Student: The target is the glutaredoxin domain of Schizosaccharomyces pombe monothiol glutaredoxin-4.

Target sequence: NERLSTLTNAHNVMLFLKGTPSEPACGFSRKLVGLLREQNVQYGFFNILADDSVRQGLKVFSDWPTFPQLYIKGEFVGGLDIVSEMIENGELQEMLPN

Starting minibinder: MSMSAEEFLRQAREQLARTAERVAARQERSRLRLLRAAGISPEELSERVREGMERADEEAIRRIAAATFRQMVEDWLESQ

The two are predicted to dock like this:
Amino acid sequence: NERLSTLTNAHNVMLFLKGTPSEPACGFSRKLVGLLREQNVQYGFFNILADDSVRQGLKVFSDWPTFPQLYIKGEFVGGLDIVSEMIENGELQEMLPN
Amino acid sequence: MSMSAEEFLRQAREQLARTAERVAARQERSRLRLLRAAGISPEELSERVREGMERADEEAIRRIAAATFRQMVEDWLESQ
């Protein structure tokens, strides 16, 4: 858990995805990257395909079984569908660091 | 050798129940946030509007749970 806490807190906004923002490996990750780009969000990332212990550990850590996963200030926010709703209702911008 | 289909489905059902509860709680918080921003108390909503909002929330929960389950199945199959 200390390693996962360190990773989730590595940046104020932290994205865990399959692949990288430049080469997402699944459609869900690709769509979330696109949404963050549209919102001009700055973020750090981690490609969970590169480290299976992080991949499996984050499922337990967040109690959320899929990727992508977005964290803001170390707190799990959601995946694609939840973040999409937060963008539509303006909630995401309220949570972003200035 | 990996997890049997029976054990996978048992664990997936338990996980999906928690996922659905989390989504439901988020839908409720989001609705209250929007109503507060508009200056509307939840008690002021007509029955028709309240029922429509509840139906929309239920549809979102089912959609997210279904997408989540599909991804869990794909991950399980990859591990076989």

Tutor: All structures and effects on binding here are computed, not measured.

Student: The first step mutates the binder with T68V. What does that threonine touch?

Tutor: It sits in helix 2, against the target's Pro65. The mutation is expected to help, and this design becomes the incumbent. Valine reaches target Trp64 as well, and trading a hydroxyl for a methyl probably suits these rings.

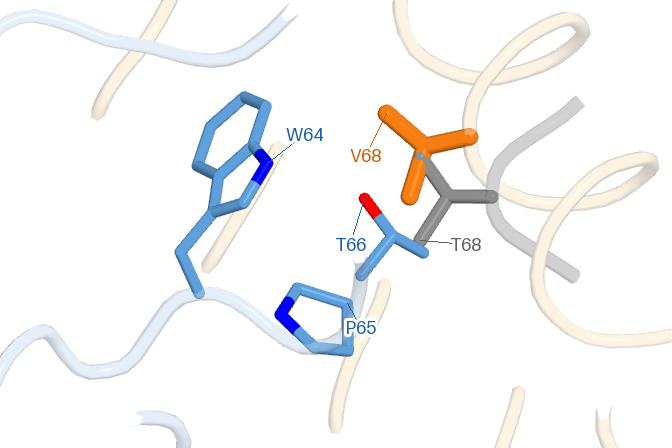
T68V beside target Trp64, Pro65 and Thr66, with the old side chain gray, the new one orange and target residues blue. These views use one predicted model apiece and draw its polar contacts as dashes; the description keeps to bonds found in a majority of the models.

Student: What about R18N with Q71I?

Tutor: Binder Arg18, in helix 1, forms a salt bridge with target Asp63. Binder Gln71, in helix 2, lies against target Phe28 and hydrogen-bonds to Thr66. The pair ranks lower. Both replacements still touch those partners but lose the polar bonds, and either loss could be responsible.

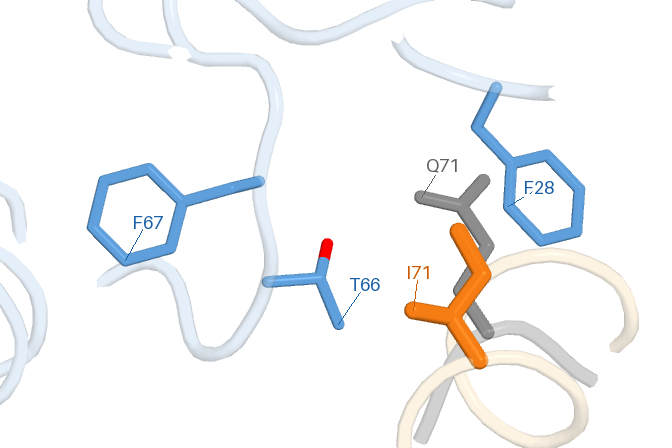
Q71I beside target Phe28, Thr66 and Phe67.

Student: And R22L with R33V, in helix 1?

Tutor: Binder Arg22 bonds to the target's Ser62 backbone and touches Asp63, Trp64 and Phe76. Binder Arg33 engages target Asn89, Glu91 and Glu94. The ranking hardly moves, so the incumbent stays. Leucine keeps only target Asp63, and valine has no stable partner. New contacts from binder Leu34 to target Asn89 and Glu91 may compensate.

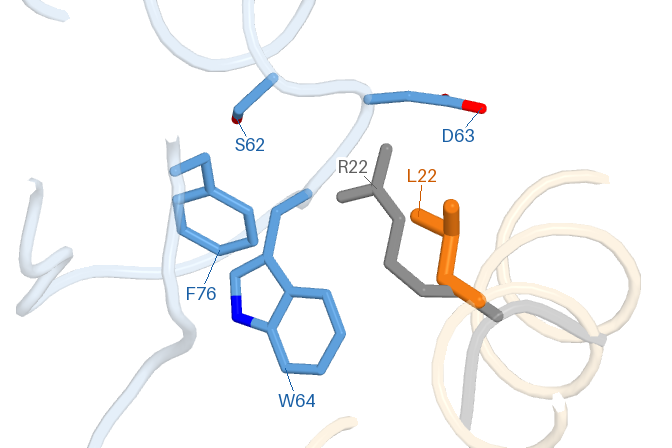
R22L beside target Ser62, Asp63, Trp64 and Phe76.

Student: How do Q15E and T19V fare?

Tutor: In helix 1, binder Gln15 rests on target Pro65, and binder Thr19 on target Trp64. This step ranks about level and is not kept. Glutamate preserves the proline contact while valine touches both rings, with no evident net benefit.

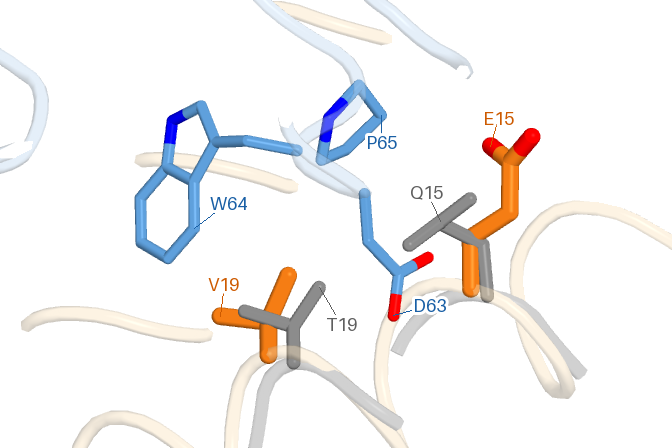
T19V and Q15E beside target Asp63, Trp64 and Pro65.

Student: What happens with R18A and Q71E?

Tutor: The arginine pairs with target Asp63, and the glutamine meets target Phe28 and Thr66. The design ranks far lower. No reliable bound arrangement emerges, so its contacts are unknown. Losing a salt bridge and placing a charge beside an aromatic ring are both plausible costs.

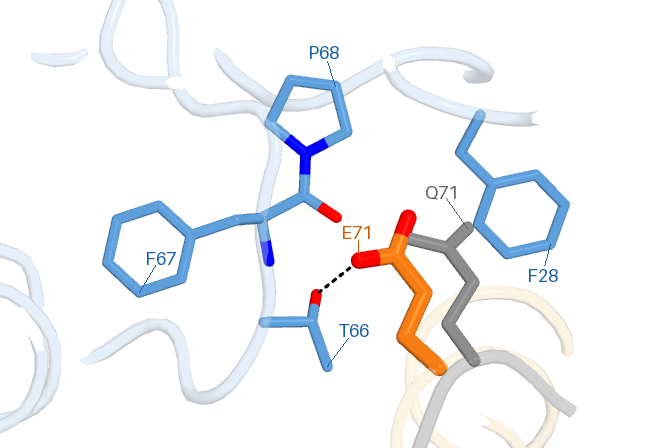
Q71E with target Phe28, Thr66, Phe67 and Pro68.

Student: Suppose T19V comes with Q27E?

Tutor: The threonine contacts target Trp64, while binder Gln27, also in helix 1, only grazes target Glu85. This ranks slightly higher, and both mutations are kept. Valine spans target Trp64 and Pro65, perhaps improving the nonpolar fit. The new glutamate sits near the like-charged target Glu85, which offers no explanation for a gain.

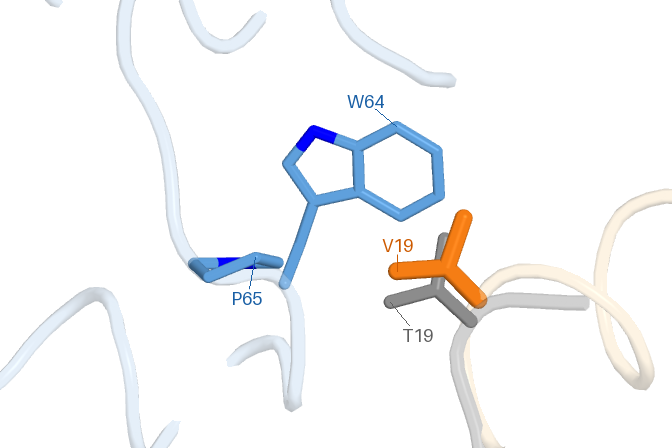
T19V beside target Trp64 and Pro65.

Student: What of Q15E with Q71R?

Tutor: Binder Gln15 now just brushes target Pro65, and binder Gln71 still meets target Phe28 and Thr66. Together the mutations are expected to hurt. The glutamate's contact stays marginal. Arginine trades the hydrogen bond to target Thr66 for one to the Phe67 backbone, but approaches target Lys18, which may repel it.

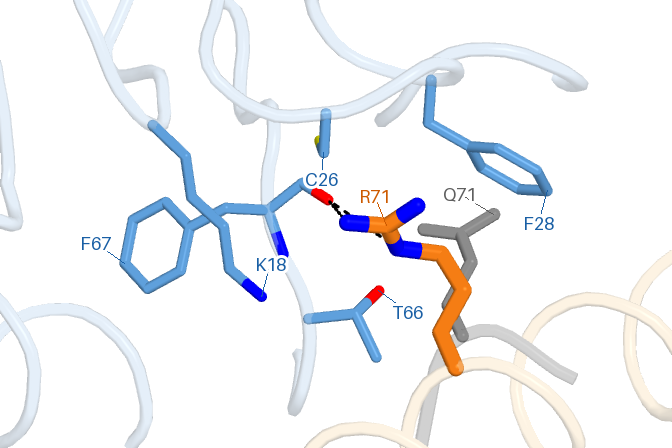
Q71R beside target Lys18, Phe28, Thr66 and Phe67.

Student: And A67S with R70E, in helix 2?

Tutor: Binder Ala67 scarcely reaches target Asp81, and binder Arg70 has no lasting target contact. The pair ranks higher and joins the incumbent. Serine hydrogen-bonds to target Asp81, as binder Gln71 now does too, and glutamate lies against target Phe28. The added polar bonds may explain the gain, though neither mutation is tested alone.

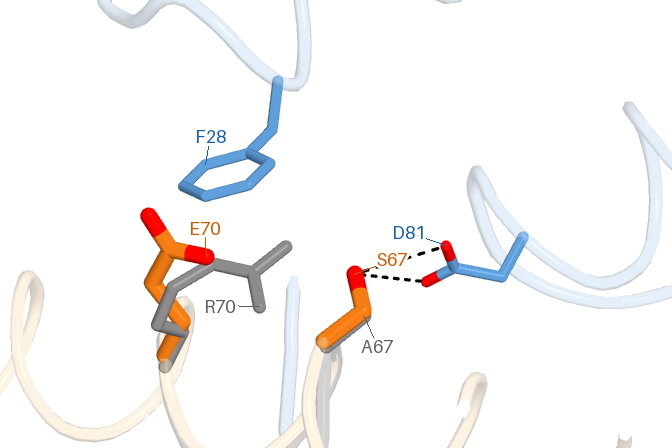
A67S and R70E beside target Phe28 and Asp81.

Student: What do Q71R and E78R do together?

Tutor: Binder Gln71 bonds to target Thr66 and Asp81, and binder Glu78, further along helix 2, forms a salt bridge with target Lys18. The result ranks lower. Those bonds disappear and both arginines lie near that lysine, suggesting charge repulsion.

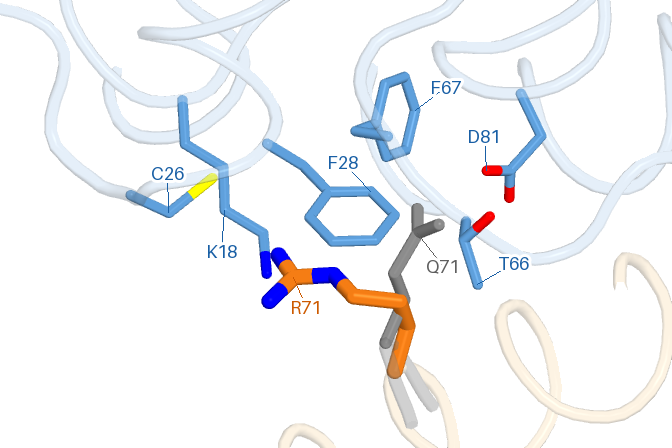
Q71R beside target Lys18, Phe28, Thr66 and Asp81.

Student: How about V19T with E27F?

Tutor: Binder Val19 covers target Trp64 and Pro65, and binder Glu27 is near target Glu85. This step is expected to hurt. Threonine loses the proline contact, while phenylalanine leans on target Glu85. Poorer nonpolar packing at position 19 is plausible, but either mutation could contribute.

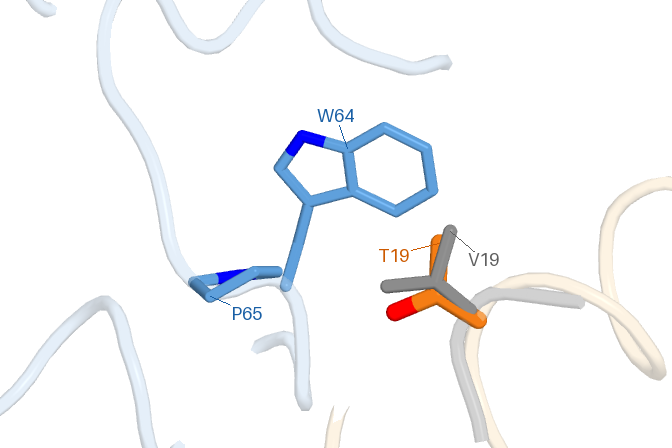
V19T beside target Trp64 and Pro65.

Student: And V23L with E74V?

Tutor: Binder Val23, in helix 1, skims target Ile82, and binder Glu74, in helix 2, rests on target Phe28. Little change is expected, and the incumbent stands. Leucine meets the isoleucine more fully and valine keeps the ring contact, but binder Glu70 leaves that ring. These small shifts may cancel.

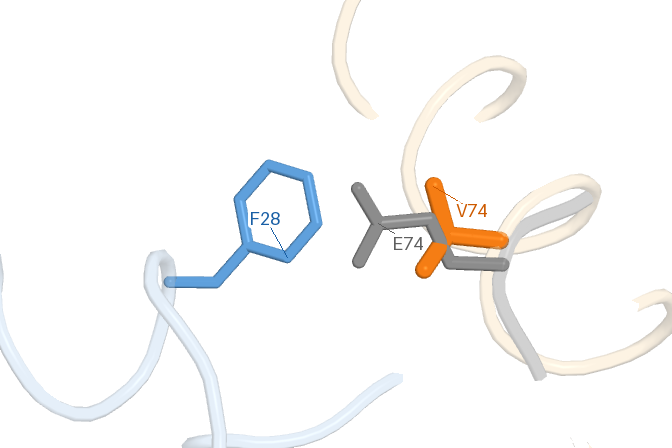
E74V beside target Phe28.

Student: What does E78Y do alone?

Tutor: It replaces the glutamate paired with target Lys18. The design ranks about the same and is not adopted. Tyrosine finds no consistent partner, so that salt bridge seems dispensable, perhaps because binder Asp75 also pairs with the lysine.

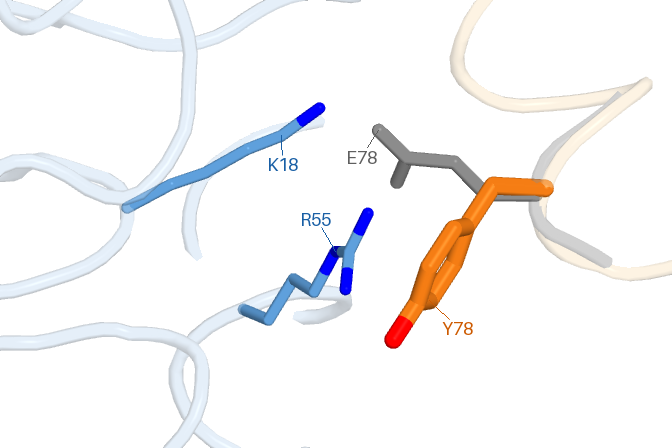
E78Y with target Lys18 and Arg55.

Student: And D75Y?

Tutor: Binder Asp75, in helix 2, forms salt bridges with target Lys18 and Arg55. The mutation is expected to hurt greatly. Tyrosine contacts target Lys59 and Pro65 instead, and binder Arg18 loses its bridge to target Asp63. A bulky neutral ring apparently cannot replace a compact charge here.

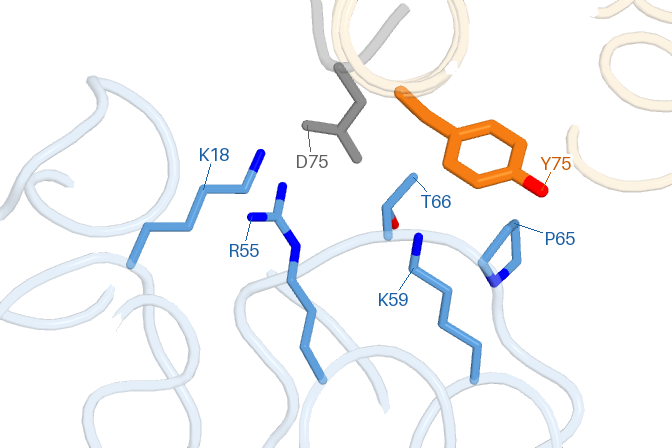
D75Y with target Lys18, Arg55, Lys59 and Pro65.

Student: What about E27N?

Tutor: Binder Glu27 sits close to target Glu85, another acid. The mutant ranks lower. Asparagine makes only glancing contact there, and removing a like charge would ordinarily seem useful, so the local contacts do not explain this. Distant changes might matter, including the lost bond between binder Gln71 and target Asp81.

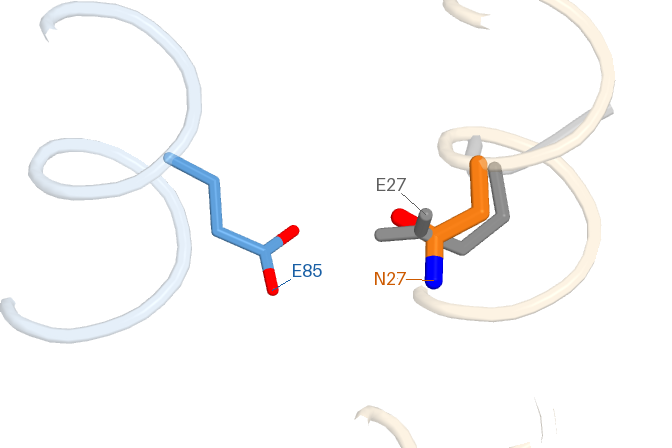
E27N beside target Glu85.

Student: How does E74W with D75W compare?

Tutor: The glutamate touches target Phe28, and the aspartate pairs with target Lys18 and Arg55. This ranks far below the incumbent. Binder Trp74 retains the ring contact, but Trp75 hardly reaches the two basic residues. Given D75Y, the lost salt bridges are a likely cause, though position 74 may contribute.

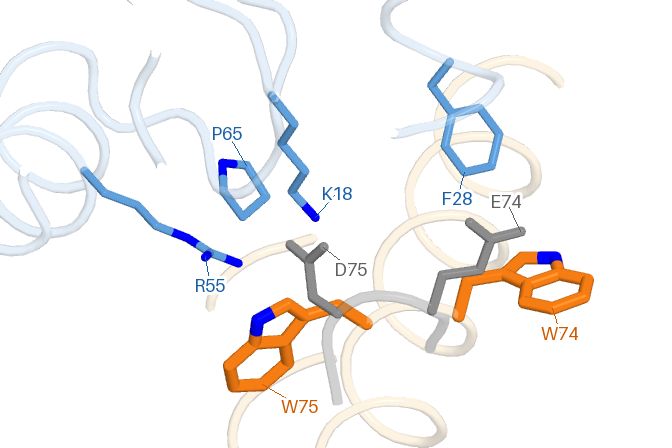
D75W and E74W with target Lys18, Phe28, Arg55 and Pro65.

Student: And Q71W?

Tutor: The glutamine lies on target Phe28 and bonds to Thr66 and Asp81. Tryptophan is expected to hurt badly. It touches target Cys26, Phe28 and Thr66 and bonds to the Phe67 backbone, yet loses both original hydrogen bonds. The site probably suits a slimmer side chain that can both donate and accept them.

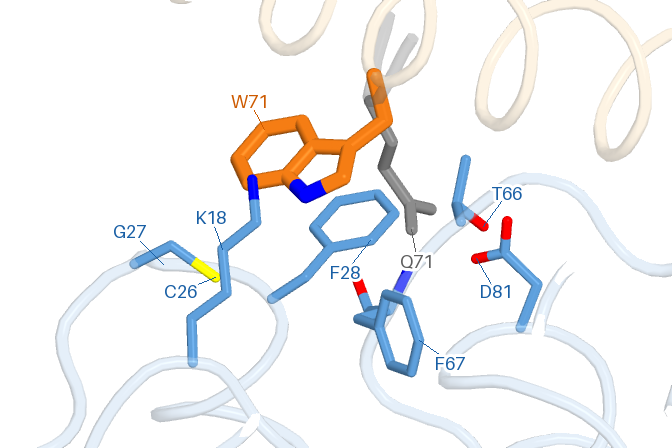
Q71W beside target Cys26, Phe28, Thr66, Phe67 and Asp81.

Student: Which design comes out best overall?

Tutor: The incumbent carrying T19V, Q27E, A67S, T68V and R70E. It ranks far higher than the start, with a confidently predicted interface.

Final sequence: MSMSAEEFLRQAREQLARVAERVAAREERSRLRLLRAAGISPEELSERVREGMERADEEAIRRIAASVFEQMVEDWLESQ

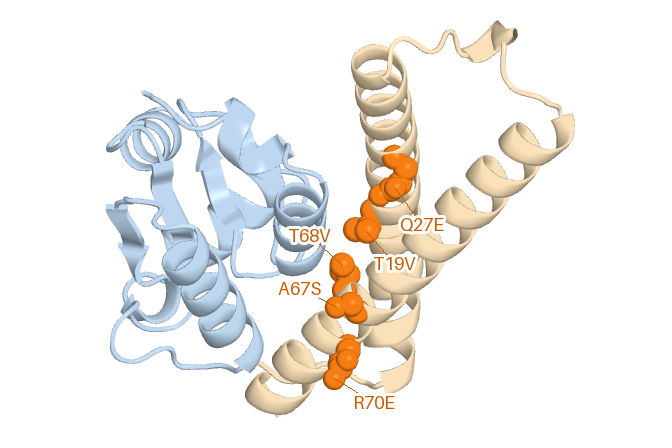
The final complex, with the target pale blue, the binder pale orange and side chains that differ from the start as orange spheres.

Student: So what does this target want from a binder?

Tutor: The predictions favor small nonpolar side chains against the target's Trp64 and Pro65: valine at binder position 68 and, less certainly, at 19. They favor aspartate at 75, facing target Lys18 and Arg55, and glutamine at 71, bonding to target Thr66 and Asp81. Every design replacing either ranks lower.

Binder Ser67 and Glu70 are favored as a pair, beside target Asp81 and Phe28. Glutamate beats asparagine at binder position 27, for unclear reasons. Binder Arg18 seems worth keeping opposite target Asp63, although it only ever changes alongside position 71. The ranking tolerates R22L with R33V, V23L with E74V, and E78Y, so some contacts appear replaceable.

The predictions argue against large aromatics at binder positions 71 and 75, positive charge near target Lys18, and giving up the polar bonds at 71 or 75 for extra packing.